A tryptophan on a surface loop was the landmark of this binding site, its broad ring lying between a hydrophobic patch and a polar loop bearing an arginine. The target was a barrier-to-autointegration factor-like protein from the Pacific saury, Cololabis saira, and the starting design was a helical minibinder of 93 residues. Every structure and binding outcome described here was predicted by computer, and none was measured.

Target sequence: MADDTKKHRAFVAELMWSKPVTALPGIGEKKLGKNLRTQGFTRASAVLGHFVQMGRDPEKFKKWLKDDIRAKIHQADLCTRALVEWCDAFL

Starting binder sequence: MKELKLSEEELKEKIKEHVELAKKYGIPEEFIEPIEEAVKNPKSAGVLIVVVLYAIKEGIKLSDEFFDSALEIGEYNVPEELLEKVRKARKKQ

Predicted complex (target, then binder):
Amino acid sequence: MADDTKKHRAFVAELMWSKPVTALPGIGEKKLGKNLRTQGFTRASAVLGHFVQMGRDPEKFKKWLKDDIRAKIHQADLCTRALVEWCDAFL
Amino acid sequence: MKELKLSEEELKEKIKEHVELAKKYGIPEEFIEPIEEAVKNPKSAGVLIVVVLYAIKEGIKLSDEFFDSALEIGEYNVPEELLEKVRKARKKQ
Repeated sequence: MADDTKKHRAFVAELMWSKPVTALPGIGEKKLGKNLRTQGFTRASAVLGHFVQMGRDPEKFKKWLKDDIRAKIHQADLCTRALVEWCDAFL
Repeated sequence: MKELKLSEEELKEKIKEHVELAKKYGIPEEFIEPIEEAVKNPKSAGVLIVVVLYAIKEGIKLSDEFFDSALEIGEYNVPEELLEKVRKARKKQ
């Protein structure tokens, strides 16, 4: 909750190339960050790459986060919105 | 033997070649790092298209060889809609 605005603004304001997955809004260190790393995603850019492979389809990506990474609905929404906005700003 | 699609190992090899092309043509190191990560995790290979689109938006001229490599890899793992965006951006470069 506290990261809805501040974390989101930080993420979408700059390139993510060196940032860890926990820089993604909605992604914390204890659960979702661990799950992403177990799946081979250590950097935020890797998650972005997967989002792009899914055609930047917000619903497909949110479903993957919920089903495979075990994100709750709100967490998946926060992460997906940030990736959509980042792509709009930088692509 | 007939190959209907790339194996994971073949895809990793093509991504490794793309890294070498990026270095050869002087792509900034910060753009190369995400590509190197995709060698380790091909589920993130869509980032190659991201690098292409971002570089064009920033005014970086990309070689034909780099475009060809990115599009070849993308044809195995990125939807056609996004590949068309890259092809259009290439023509306007």

In the starting model, the binder's second helix ran past the target's Trp17 and Arg43. Its third helix began beside the target's Gln53 and continued over the hydrophobic patch, which included Leu15, Leu48, Val52, Trp86, Phe90 and Leu91. Each trial altered the binder and was compared with the running best, initially the starting design.

## Trial 1: Position 54

With p.Tyr54Phe, the modelled interaction was essentially unchanged. The binder's Tyr54, on the third helix, had rested against the target's Leu15, Trp17 and Phe90. Phenylalanine kept those neighbors and also reached Trp86 and Leu91. Since the two side chains differ only by a hydroxyl, that group seemed to matter little on this hydrophobic surface. The extra contacts brought no clear benefit, and tyrosine stayed.

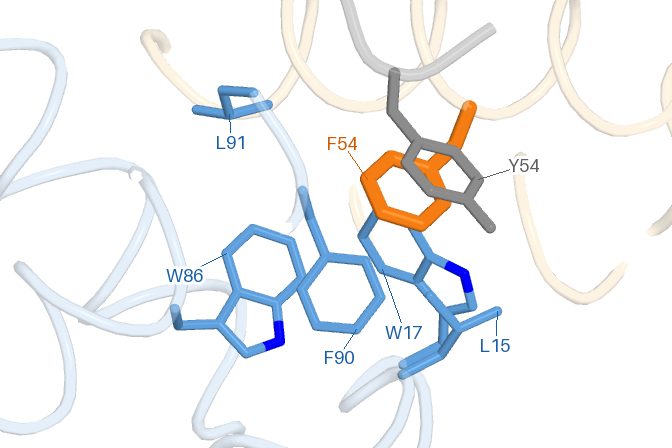
The p.Tyr54Phe change beside target Leu15, Trp17, Trp86, Phe90 and Leu91, with the old side chain gray, the new one orange and target residues blue. These views use one predicted model apiece and draw its polar contacts as dashes; only those that persist from model to model count as bonds in the text.

## Trial 2: Positions 37 and 42

The pair p.Glu37Gln and p.Pro42Glu made the modelled interaction much weaker. From the second helix, the binder's Glu37 had formed a salt bridge with the target's Arg43 and hydrogen bonds to that residue's backbone and to Thr42. Glutamine, similar in size but uncharged, merely leaned on Arg43.

The binder's Pro42, at the start of the third helix, had only grazed the target's Gln53, and glutamate there found no lasting partner. Nearby, the binder's Lys43 lost its backbone hydrogen bond to the target's His50. The broken polar network was a likely cause, though replacing a rigid proline may also have hurt. Neither change was kept.

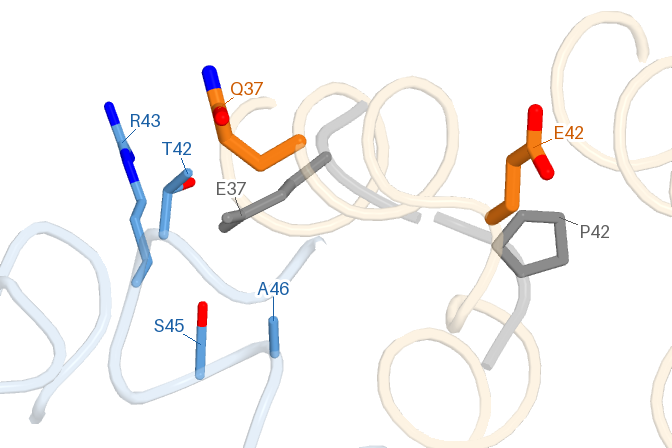
The p.Glu37Gln and p.Pro42Glu changes, with target Thr42, Arg43, Ser45 and Ala46.

## Trial 3: Positions 43 and 50

Combining p.Lys43Thr with p.Val50Phe was computed to be unfavorable. Both positions lay on the binder's third helix. Lys43 had lain against the target's Phe41 while its backbone bonded to His50 and Gln53, whereas the shorter threonine hardly reached them. The binder's Val50 had nestled among the target's Trp17, Leu48, Val52, Trp86 and Leu91, and phenylalanine exchanged Trp86 for Cys87. Lost contact at 43 or crowding at 50 could have been responsible, and both were discarded.

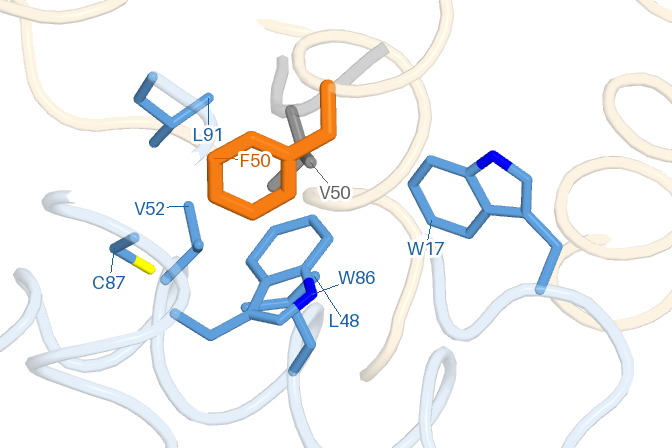
The p.Val50Phe change among target Trp17, Leu48, Val52, Trp86, Cys87 and Leu91.

## Trial 4: Positions 45 and 85

After p.Ala45Arg and p.Lys85Met, the modelled interaction became stronger. The binder's Lys85, on the fifth helix, had placed a positive charge near the target's Arg56. Neutral methionine only brushed that arginine, so relief of repulsion was a plausible explanation.

At binder position 45, early in the third helix, arginine made the same backbone hydrogen bond to the target's Gln53 as alanine had. The binder's Lys43 and Ser44 also gained backbone hydrogen bonds, to the target's His50 and Gln53 respectively. The credit could not be divided between the changes, and both entered the running best.

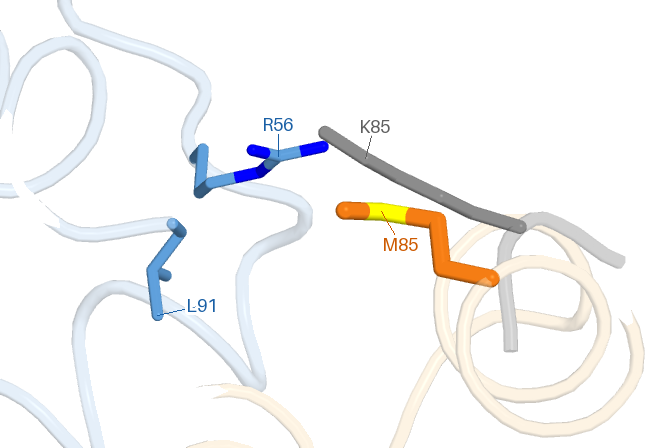
The p.Lys85Met change beside target Arg56 and Leu91.

## Trial 5: Positions 31 and 51

Together, p.Phe31Ala and p.Val51Ile were computed to be favorable. Binder position 31, on the second helix, and position 51, on the third, both touched the target's Trp17 before and after. Alanine offered the ring much less surface, while isoleucine offered slightly more.

Surrounding contacts shifted too. The binder's Ala38 met the target's Ala46 and its Asn41 bonded to the backbone of target Gln39, but its Glu37 lost a bond to the backbone of target Thr42. This mixed picture did not reveal which change helped. Both were carried forward.

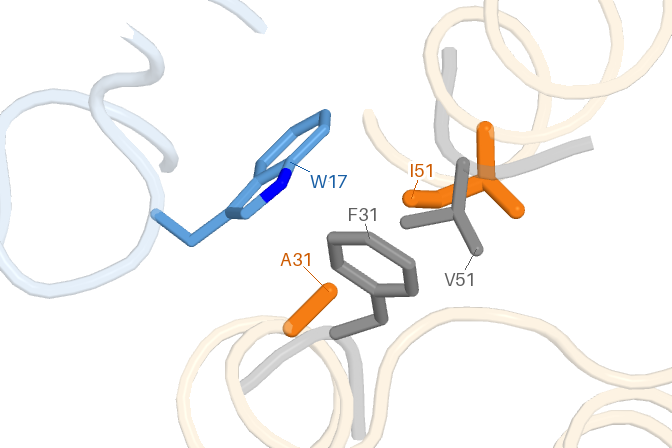
The p.Phe31Ala and p.Val51Ile changes beside target Trp17.

## Trial 6: Position 31

The reversal p.Ala31Phe strengthened the modelled interaction and gave a new running best. The binder's Phe31 again lay against the target's Trp17, where an aromatic ring presumably covered the indole better than a methyl group. The binder's Glu37 regained its bond to the backbone of target Thr42, while the contacts just gained by binder Ala38 and Asn41 disappeared.

This design differed from that of trial 4 only by Ile51, and it had come out ahead through successive gains. Isoleucine was therefore favorable in its own right, probably because it filled the space beside the tryptophan more fully. A successful pair had concealed an unhelpful alanine.

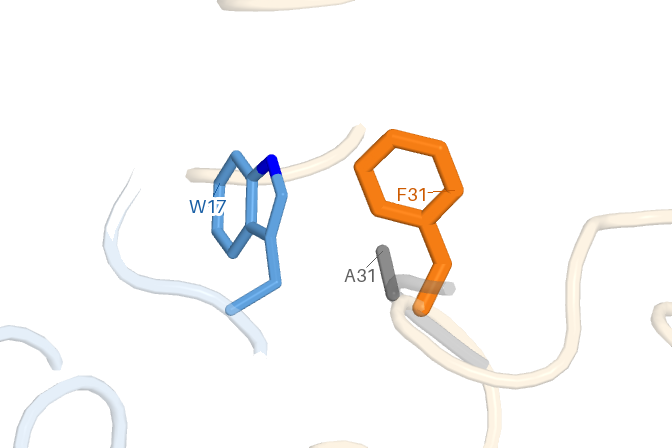
The p.Ala31Phe change beside target Trp17.

## Trial 7: Positions 34 and 53

Introducing p.Pro34Gly and p.Leu53Glu weakened the modelled interaction. The binder's Pro34, in the second helix, had fitted against the target's Arg43 and Ser45. Glycine made only glancing contact, and the neighboring binder Glu33 lost its salt bridge to Arg43.

On the third helix, the binder's Leu53 had scarcely met the target's Leu91. Glutamate pressed against it and formed a salt bridge with Arg56. That attractive new bridge did not rescue the pair, perhaps because flexible glycine loosened the second helix. Both were dropped.

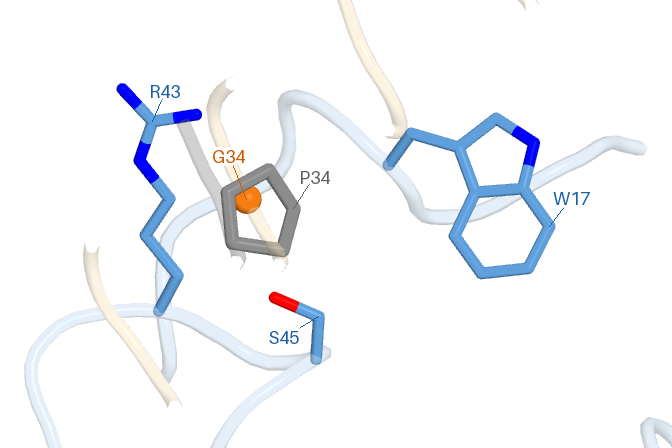
The p.Pro34Gly change with target Trp17, Arg43 and Ser45.

## Trial 8: Positions 46 and 54

The changes p.Gly46Glu and p.Tyr54Arg were computed to be strongly unfavorable. The binder's Gly46 had bonded through its backbone to the target's Gln53. Glutamate lost that bond and pushed against the target's Gly49, and the binder shifted on the target. A side chain may simply not have fitted where the helices approached so closely.

The binder's Arg54 kept tyrosine's contacts with the target's Leu15, Trp17 and Phe90, but brought a charge to a hydrophobic surface. Either change could have contributed, and the running best stood.

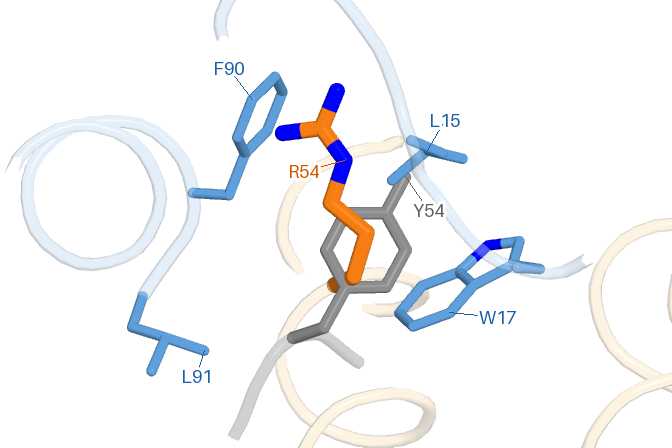
The p.Tyr54Arg change with target Leu15, Trp17, Phe90 and Leu91.

## Trial 9: Positions 51 and 54

When p.Tyr54Arg was paired with p.Ile51Val, the modelled interaction grew weaker. The binder's Val51 still touched the target's Trp17. Its Arg54 retained tyrosine's neighbors, reached the target's Leu91 and bonded to the backbone of Phe90. Because valine had already compared poorly with isoleucine, arginine could not be assigned the blame. The milder loss than in trial 8 hinted that Glu46 had been costly there. Neither change was retained.

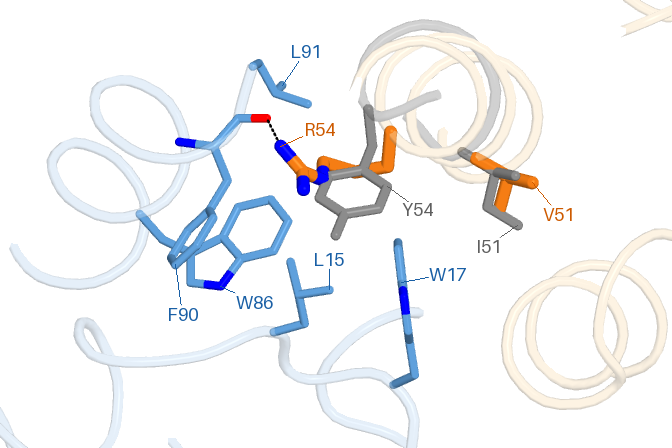
The p.Tyr54Arg and p.Ile51Val changes with target Leu15, Trp17, Trp86, Phe90 and Leu91.

## Trial 10: Positions 30 and 41

A much weaker modelled interaction followed p.Glu30Met and p.Asn41Pro. At binder position 30, on the second helix, methionine touched the target's Trp17 just as glutamate had. The binder's Asn41, in the loop between the second and third helices, had bonded to the backbone of the target's Gly40 and rested on Phe41. Proline, which cannot donate a hydrogen bond, only lay against Gly40.

The binder's Glu37 also lost some of its hold on the target's Thr42. Disruption of the loop seemed the likelier cause, though it was not tested alone, and the pair was set aside.

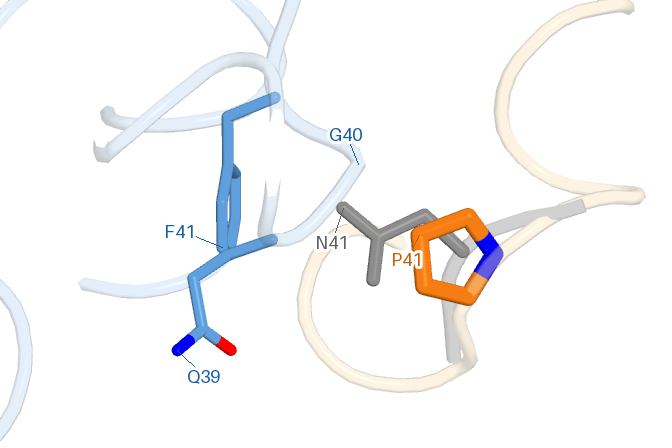
The p.Asn41Pro change beside target Gln39, Gly40 and Phe41.

## Trial 11: Positions 34 and 57

With p.Pro34Gln and p.Lys57Ile, the modelled interaction weakened sharply. The binder's Gln34 stayed against the target's Arg43 and added hydrogen bonds to Ser45 and the backbone of Ala46. However, the binder's Glu33 and Glu37 no longer lay snugly against Arg43.

On the third helix, the binder's Lys57 had bonded to the backbone of the target's Ala89 and touched Leu91. Isoleucine could not make that bond and met Leu15 and Trp17 instead. The new contacts apparently came at the expense of a better overall fit, and neither change survived.

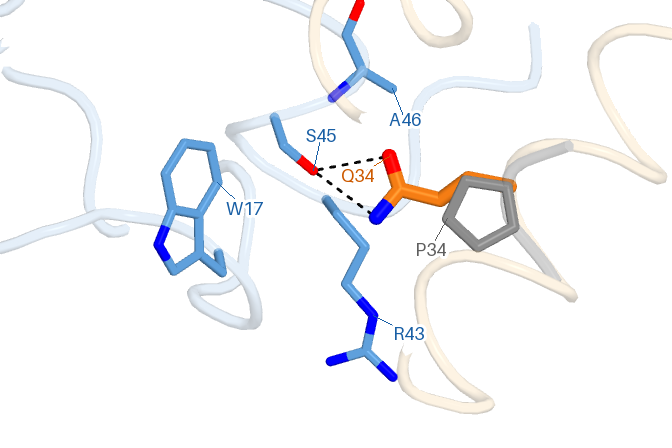
The p.Pro34Gln change, with the old binder laid onto the new pose, beside target Trp17, Arg43, Ser45 and Ala46.

## Trial 12: Positions 41 and 77

Making p.Asn41Met and p.Asn77Leu together was computed to be unfavorable. The binder's Met41 covered the target's Gly40 and Phe41 but lacked asparagine's hydrogen bond. On the fourth helix, the binder's Asn77 had rested against the target's Gln53, which leucine hardly touched. The salt bridge between binder Glu33 and target Arg43 also disappeared. Nonpolar side chains seemed a poor match for this polar edge, although their separate effects were unknown. Both asparagines remained.

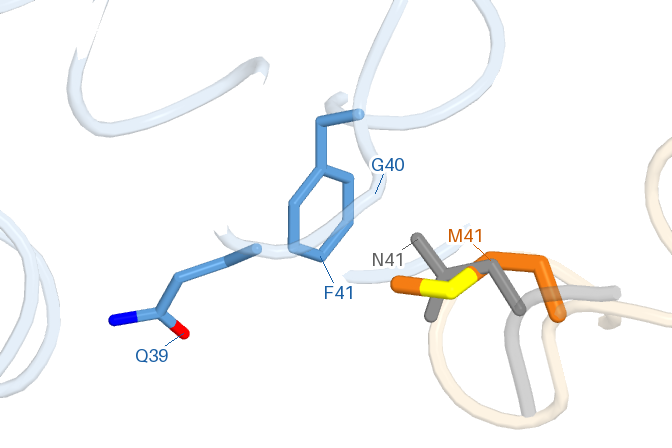
The p.Asn41Met change beside target Gln39, Gly40 and Phe41.

## Trial 13: Position 33

The single change p.Glu33Asp left the modelled interaction about as strong as before. From the binder's second helix, aspartate preserved both the close contact and the salt bridge with the target's Arg43. A shorter acid evidently sufficed, perhaps because the long arginine could adjust to meet it. With no gain, the running best kept glutamate.

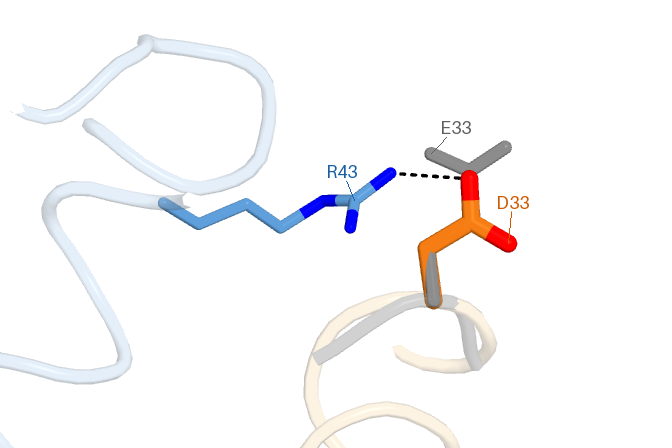
The p.Glu33Asp change beside target Arg43.

## Trial 14: Positions 34 and 37

The modelled interaction became weaker with p.Pro34Ser and p.Glu37Lys. The binder's Ser34 gave up proline's fit against the target's Arg43 and Ser45, instead touching Trp17 and hydrogen bonding to its backbone and to Arg43. The binder's Lys37 lost glutamate's bonds to the target's Thr42 and Arg43 and put a positive charge beside that arginine. Replacing attraction with repulsion offered a ready explanation, though losing proline may have added to it. The pair was rejected.

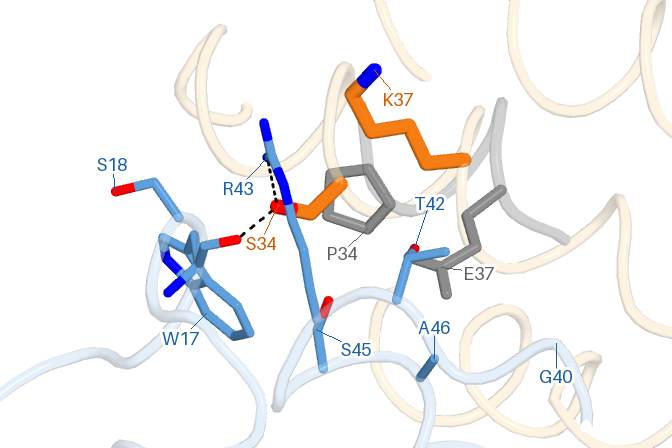
The p.Glu37Lys and p.Pro34Ser changes with target Trp17, Ser18, Gly40, Thr42, Arg43, Ser45 and Ala46.

## Trial 15: Positions 37 and 41

Pairing p.Glu37Gln with p.Asn41Gln was computed to be unfavorable. The binder's Gln37 touched the target's Arg43 and Ala46 but again made none of glutamate's polar bonds. The binder's Gln41 stayed on the target's Phe41, while its hydrogen bond moved from the backbone of Gly40 to that of Gln39. Every replacement of Glu37 had now accompanied a predicted loss, pointing to its carboxylate, although each came with another change. The running best was unaltered.

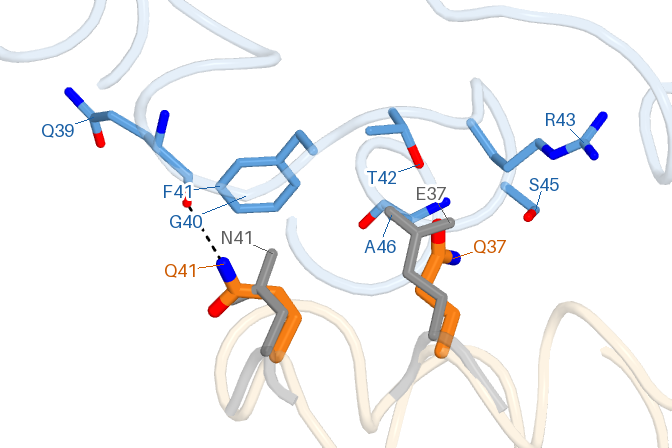
The p.Glu37Gln and p.Asn41Gln changes with target Gln39, Gly40, Phe41, Thr42, Arg43, Ser45 and Ala46.

## Trial 16: Positions 33 and 54

The changes p.Glu33Leu and p.Tyr54Leu yielded a weaker modelled interaction. The binder's Leu33 lost the salt bridge, only skimming the target's Ser18 and Arg43. Its Leu54 kept the target's Trp17 and Phe90 and gained Trp86, but lost Leu15. The binder's Val50 also slipped away from the target's Trp17 and Leu48. Either the missing acid or the missing ring could have explained the result, and neither change was adopted.

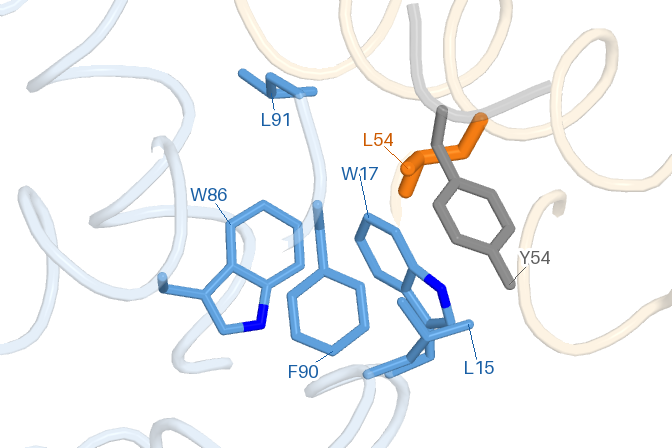
The p.Tyr54Leu change among target Leu15, Trp17, Trp86, Phe90 and Leu91.

## The resulting design

The best design overall came from trial 6 and carried p.Ala45Arg, p.Val51Ile and p.Lys85Met. Its modelled interaction was much stronger than that of the starting design, and its interface was predicted with confidence.

Final binder sequence: MKELKLSEEELKEKIKEHVELAKKYGIPEEFIEPIEEAVKNPKSRGVLIVIVLYAIKEGIKLSDEFFDSALEIGEYNVPEELLEMVRKARKKQ

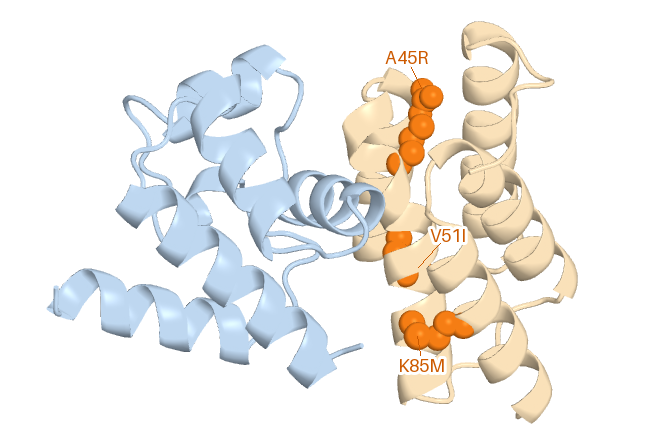
The whole final complex, with the target pale blue, the binder pale orange and the side chains that differ from the start as orange spheres.

## What this target wanted from a binder

The predictions favored generous hydrophobic cover for the target's Trp17. The clearest evidence was for the binder's Phe31 over alanine and Ile51 over valine. On the adjoining patch, they supported a compact Val50 and an aromatic ring at binder position 54, either tyrosine or phenylalanine.

Around the target's Thr42 and Arg43, the predictions favored acids, with glutamate at binder position 37 and either glutamate or aspartate at 33. They also supported keeping the binder's Pro34 between them, along with Asn41 and Lys57 to bond to the target's backbone. Near the target's His50 and Gln53, the preferred designs held the backbone of the binder's third helix close, with Pro42, Lys43, Arg45 and Gly46, and they had a neutral residue at binder position 85 beside the target's Arg56. These preferences came mostly from paired changes and were less certain.

On the same evidence, the features to avoid were positive charge facing the target's arginines, bulk at binder positions 46 and 50, and nonpolar replacements for hydrogen-bonding side chains. New contacts were no guarantee of stronger predicted binding, especially when established ones were lost alongside them.